User: The target is a NifU family protein from an unclassified Campylobacter: MMIFSDEELIEPCLNVLKSKLHILHNDGGDLEFLGVKNGVVYIKLLGACHGCAAANTTLKLGLERALKEQIDSNISLINLEGGKEAFEKL

The starting binder is a nanobody: QVQLVESGGGLVQAGGSLRLSCAASGRLEDITLVGWFRQAPGKERDIVAAILIKVGYTYYADSVKGRFTISRDNAKNTVYLQMNSLKPEDTAVYYCNATIFLPATGTSYDSWGQGTQVTVSS

Predicted starting complex, target first:
């Protein structure tokens, strides 16, 4: 059961993702937070993390686990390659 | 693995205040969220307020915003619900809930306290 609405999830999710940025930065990458819809957190991976399937999968799973562990296990995380424009069409 | 004990309920006149306590013991490291729920006779158990233990963000049901405050004391492993400006409609059994994250499965389960009665007379 989701207690927090999509709007209420934004700040807690940003807090968790920010706490994990060192992992991305160590690999020469970064992320852009796009938003939350229906309990799904959308990001765009940037830099060296962009386009590497194996690194993308490992990173997504680690970020997703942090969100589940600290906020709500019903949250999932998607890397949306089309970025903000793609997010706005969802 | 997590035990919760509520206290602080009682009888109070409308407009009054009560503070509920939820003392947690056991494996506290895995707790994601602690919440207060309430159930009036013949009704479903409804969320009242919750706090994300690791990140500190809070939730309040619309019916209690501005009147109730959830807080925590990490040294005592206790979560509080300060209830002000109480109304007869707040009369219910109040339950503490903890949501515990299971790393092995990536899912969660709930632990519940025994409940504490709050009665608000008009």

Where do they meet?

Expert: The site spans the target's helical stretches Glu8 to Val16 and Arg65 to Ile71, plus loop residues including Ile3, Phe4 and Ser73. Numbering runs sequentially along each chain, not by an antibody scheme. All structures and outcomes here are computational predictions, and real binding may differ.

User: Step 1 changes the binder by T32D, L33E and S108L. What happens?

Expert: Binder Thr32 hydrogen-bonds to the backbone of target Glu69 and touches Gln70 and Ile71. Binder Leu33 meets target Ile3, and binder Ser108 hydrogen-bonds to target Ser73. The modelled interface deteriorates sharply, leaving no reliable pose. Acids beside hydrophobic residues may contribute.

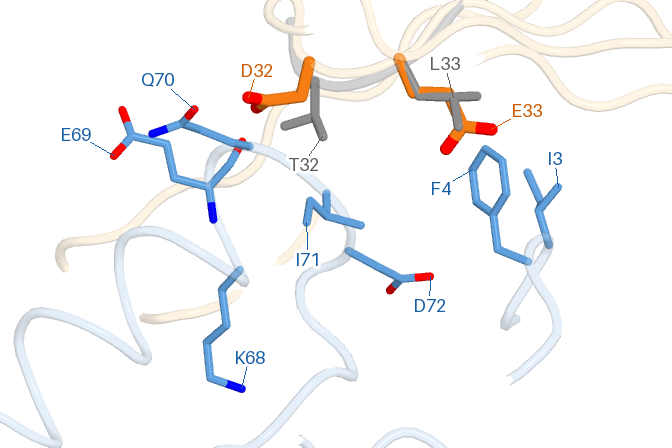
T32D and L33E are overlaid on the earlier pose near target Ile3 and Glu69, with old side chains gray, new ones orange and target residues blue. Here and below, any dashes link polar atoms that lie close in one sampled model; the description keeps to bonds found in a majority of the models.

User: What about Y59I with S108A?

Expert: Binder Tyr59 rests against target Ile3, Phe4 and Glu8, while the serine bonds to target Ser73. The pair is predicted to diminish binding greatly. Placement becomes uncertain, perhaps because both a ring and a hydrogen bond disappear.

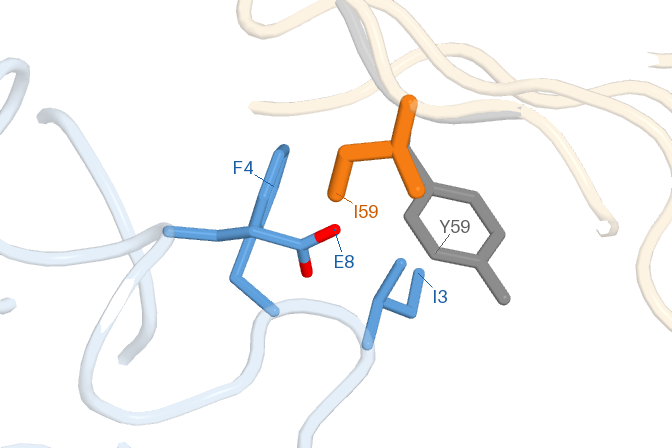
Y59I is overlaid beside target Ile3, Phe4 and Glu8.

User: And F101I alone?

Expert: Phe101, in the binder's CDR3, contacts target Arg65, Lys68, Glu69 and Ser73. Isoleucine badly underperforms in silico, with no dependable pose. It probably cannot cover those long side chains as a flat ring does.

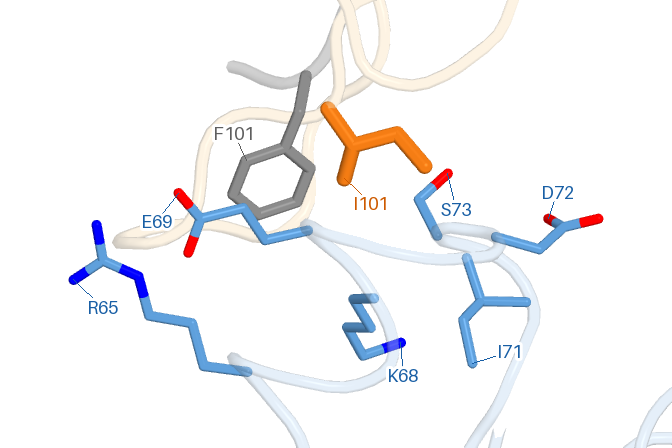
F101I is overlaid near target Arg65, Lys68 and Glu69.

User: How does F101R compare with the baseline?

Expert: It replaces the same ring and is predicted to impair binding severely. No convincing pose emerges. Arginine could pair with target Glu69, but neighbouring Arg65 and Lys68 may repel it.

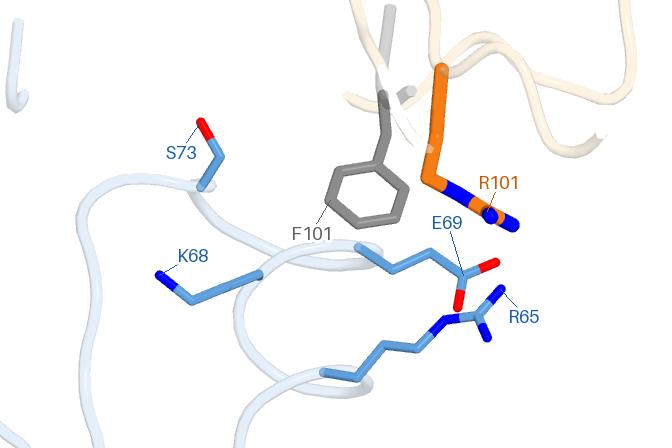
F101R is overlaid near target Arg65, Lys68 and Glu69.

User: What do L52I, Y57I and P103L do?

Expert: Binder Leu52 sits against target Phe4, Pro12 and Ile71, and binder Tyr57 against target Glu11, Pro12 and Asn15. Binder Pro103 grazes target Arg65. The modelled interface deteriorates greatly and loses definition. Reshaping two CDR2 contacts may be responsible, though the effects are entangled.

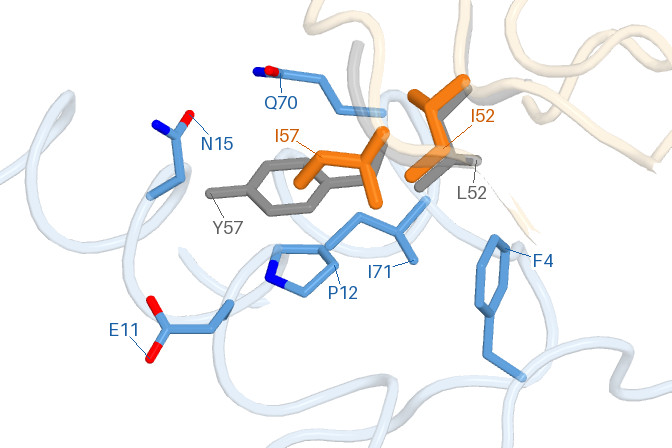
Y57I and L52I are overlaid near target Phe4, Pro12 and Ile71.

User: Step 6 is Y57D. How does it fare?

Expert: Replacing the ring along target Glu11, Pro12 and Asn15 is predicted to diminish binding sharply. The pose is unreliable; aspartate offers little packing surface and may repel Glu11.

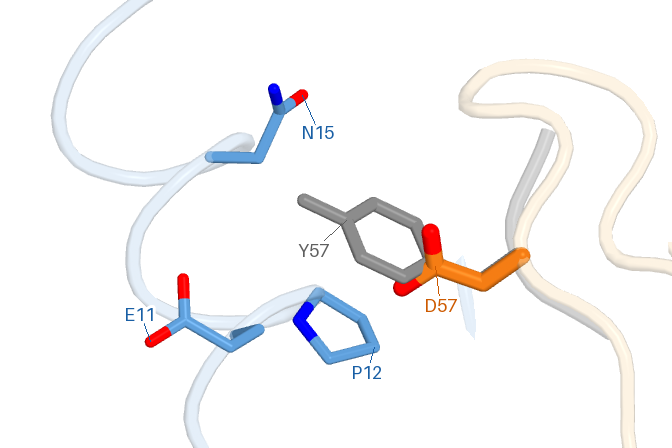
Y57D is overlaid beside target Glu11, Pro12 and Asn15.

User: What does S108L do by itself?

Expert: It removes the hydroxyl bonded to target Ser73, and the variant heavily underperforms in silico, without a settled pose. This spot seems to need a small polar residue, and the change could suffice to explain step 1.

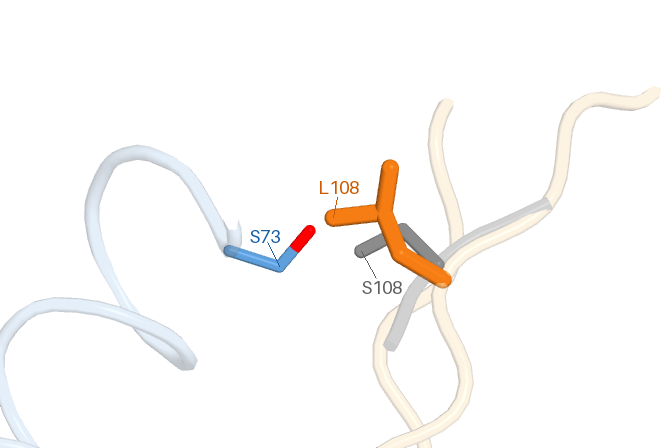
S108L is overlaid beside target Ser73.

User: And Y59W?

Expert: The tyrosine touches target Ile3, Phe4 and Glu8, and tryptophan is predicted to impair binding greatly. It keeps Phe4 and hydrogen-bonds to Glu8 but loses Ile3, while binder Tyr57 loses target Asn15. The larger ring may disturb how CDR2 sits.

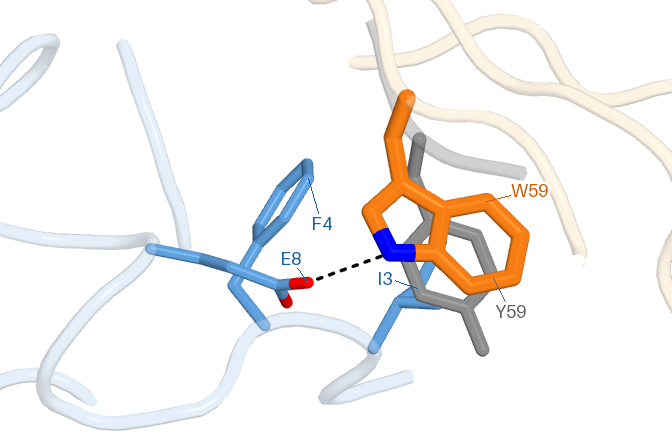
Y59W is shown with target Ile3, Phe4 and Glu8.

User: What about Y57I alone?

Expert: Without the tyrosine against target Glu11, Pro12 and Asn15, the modelled interface deteriorates severely. No trustworthy pose remains, so hydrophobicity alone appears insufficient here.

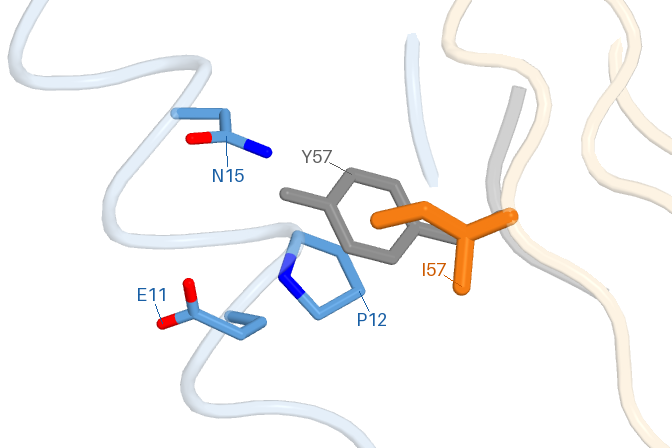
Y57I is shown with target Glu11, Pro12 and Asn15.

User: Step 10 combines Y59L and F101N. What follows?

Expert: These remove the rings facing target Phe4 and Lys68, respectively. The combination is predicted to diminish binding drastically. The binder cannot be placed reliably, plausibly because packing shrinks on both sides of the site.

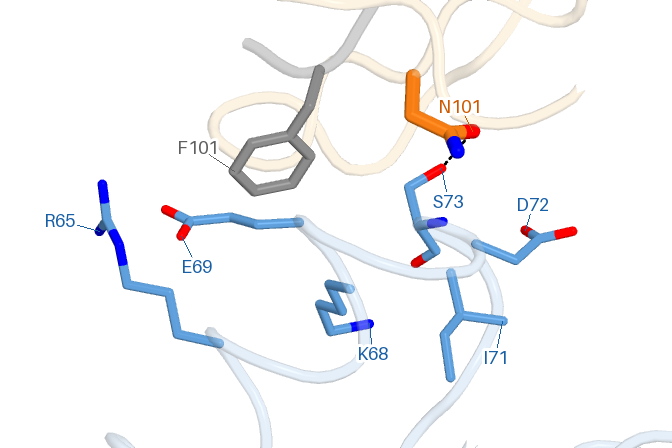
F101N is shown with target Arg65, Lys68 and Glu69.

User: How about E29D with T32I?

Expert: Binder Glu29 has no lasting contact, while the threonine bonds to target Glu69's backbone and touches Gln70 and Ile71. The modelled interface improves, and this becomes the baseline. Binder Ile32 lies against all three, while Asp29 stays unengaged. Nonpolar packing may outweigh losing both the hydrogen bond and binder Lys54's salt bridge to target Glu69, although neither change is tested alone.

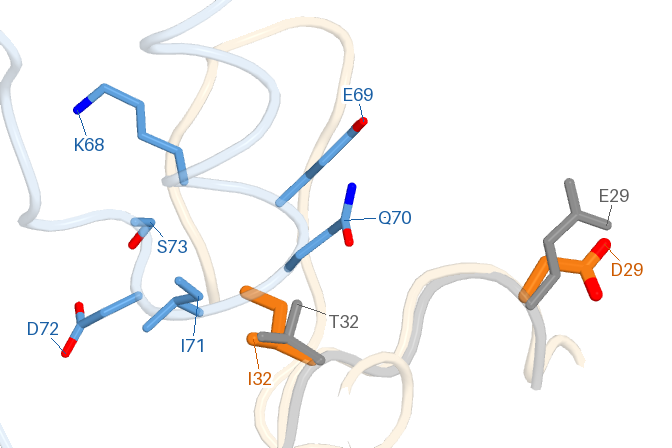
T32I and E29D are shown with target Glu69, Gln70 and Ile71.

User: What do L52H and S108R do to that baseline?

Expert: The leucine contacts target Phe4, Pro12 and Ile71, and the serine target Ser73. The pair underperforms by far in silico, with no clear pose. Histidine may be too polar for that patch, and arginine too large for the serine's place.

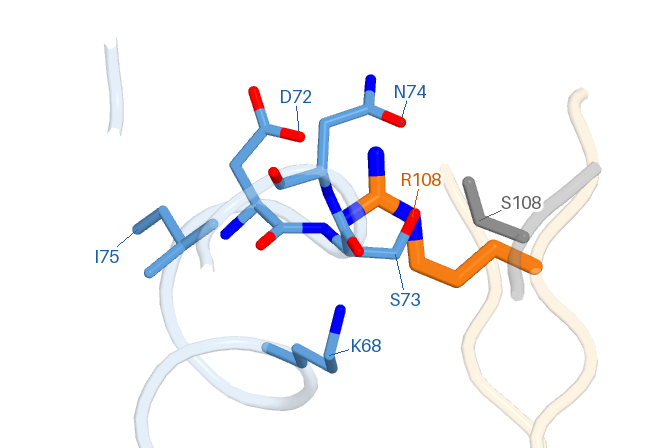
S108R is overlaid near target Lys68, Asp72 and Ser73.

User: And L33P, L52I and S108F?

Expert: The old residues meet target Ile3, the patch around Pro12, and Ser73, respectively. The trio is predicted to impair binding severely, leaving placement uncertain. Proline may distort the backbone, and the serine's hydroxyl is again missing.

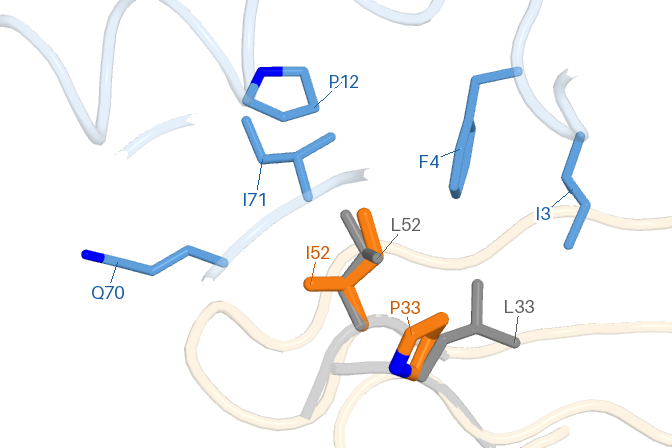
L52I and L33P are overlaid near target Ile3, Phe4 and Pro12.

User: Step 14 pairs Y57F with F101L. What happens?

Expert: The tyrosine lies along target Glu11, Pro12 and Asn15, the phenylalanine by target Lys68 and Glu69. The modelled interface deteriorates sharply, with no credible pose. Losing the first's hydroxyl or the second's ring could be responsible.

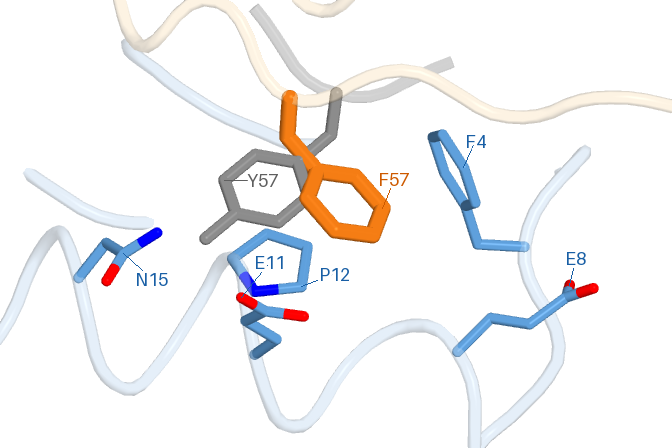
Y57F is shown with target Glu11, Pro12 and Asn15.

User: What about I32Y and L52Y?

Expert: Both old side chains touch target Ile71, among other residues. The tyrosines are predicted to diminish binding greatly. The pose is unresolved, possibly because two bulky rings crowd the same area.

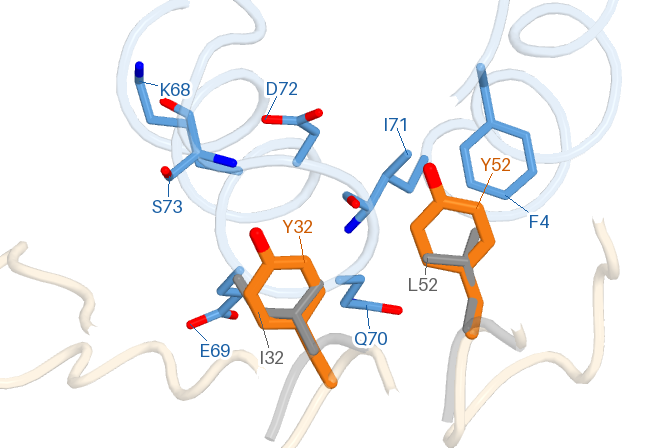
I32Y and L52Y are overlaid near target Phe4, Gln70 and Ile71.

User: How do D30N, G106L and T107G fare?

Expert: Binder Asp30 has no stable contact; the glycine brushes target Lys68 and Ser73, and the threonine brushes Ser73. This variant outperforms the baseline in silico and replaces it. Binder Leu106 now rests on target Arg65. In the binder, Asn30 stays unengaged and Gly107 skims target Ser73, which binder Phe101 no longer contacts. The added leucine packing may help, but its share is not isolated.

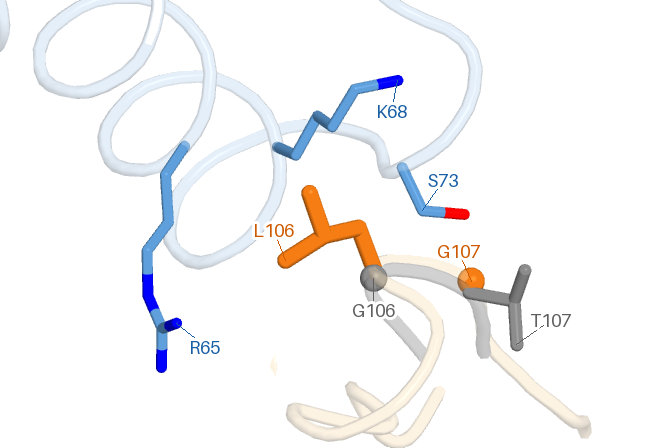
G106L and T107G are shown with target Arg65, Lys68 and Ser73.

User: And L102N?

Expert: Binder Leu102 makes no persistent contact. Predicted binding is essentially unchanged, so the baseline stays. Asparagine does not engage the target either, which probably explains the indifference.

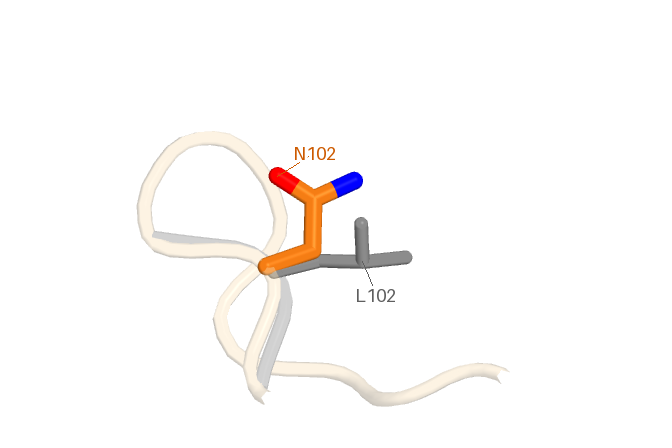
L102N is shown with no target residue near enough to draw.

User: What does V55L do?

Expert: Val55, in the binder's CDR2, only grazes target Asn15, Val16 and Gln70. The change is predicted to boost binding and is kept. Leucine nestles against target Pro12, Val16 and Ile71, although binder Lys54 loses target Gln70. Its extra reach probably fills a hydrophobic patch between the helices.

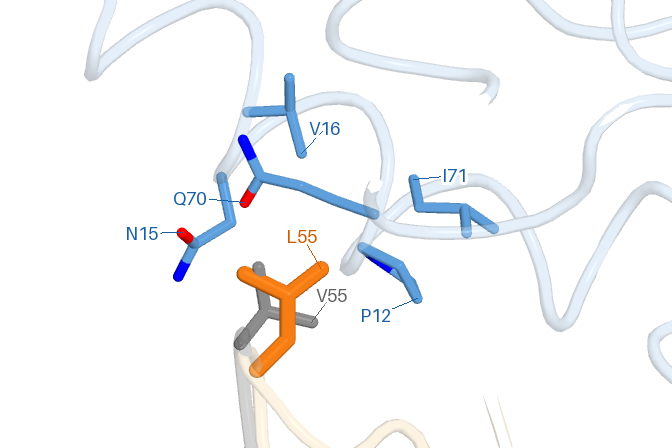
V55L is shown with target Pro12, Val16 and Ile71.

User: Which design is best overall?

Expert: The one carrying E29D, D30N, T32I, V55L, G106L and T107G far outperforms the start in silico, with a confidently modelled interface: QVQLVESGGGLVQAGGSLRLSCAASGRLDNIILVGWFRQAPGKERDIVAAILIKLGYTYYADSVKGRFTISRDNAKNTVYLQMNSLKPEDTAVYYCNATIFLPATLGSYDSWGQGTQVTVSS

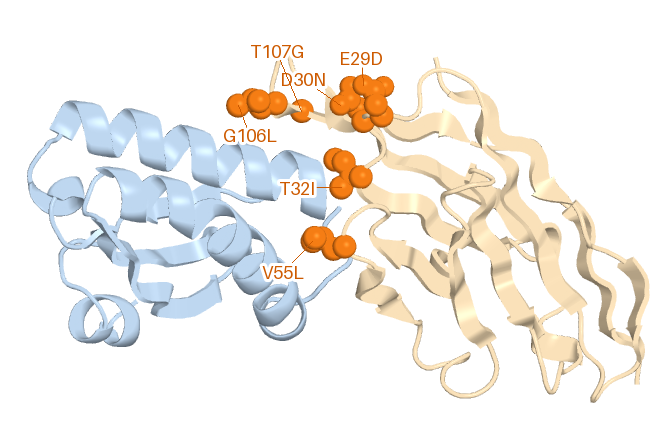
The final complex shows the target in pale blue, the binder in pale orange and side chains differing from the start as orange spheres.

User: What does this target want from a binder?

Expert: The predictions favor medium-sized aliphatic side chains around target Pro12, Val16 and Ile71, supplied by binder Ile32, Leu52 and Leu55. Binder Ile47 adds packing on target Ile3, and binder Leu106 on target Arg65.

They also favor particular rings: binder Tyr57 against target Glu11 and Pro12, with a hydrogen bond to Asn15; binder Tyr59 over target Ile3 and Phe4; and binder Phe101 along target Lys68 and Glu69. Binder Ser108 is best kept small and able to hydrogen-bond to target Ser73.

They argue against aliphatic or charged replacements for those rings, tryptophan at binder position 59 and bulk at 108. Replacing binder Leu52 also looks risky, though that evidence comes only from combined changes.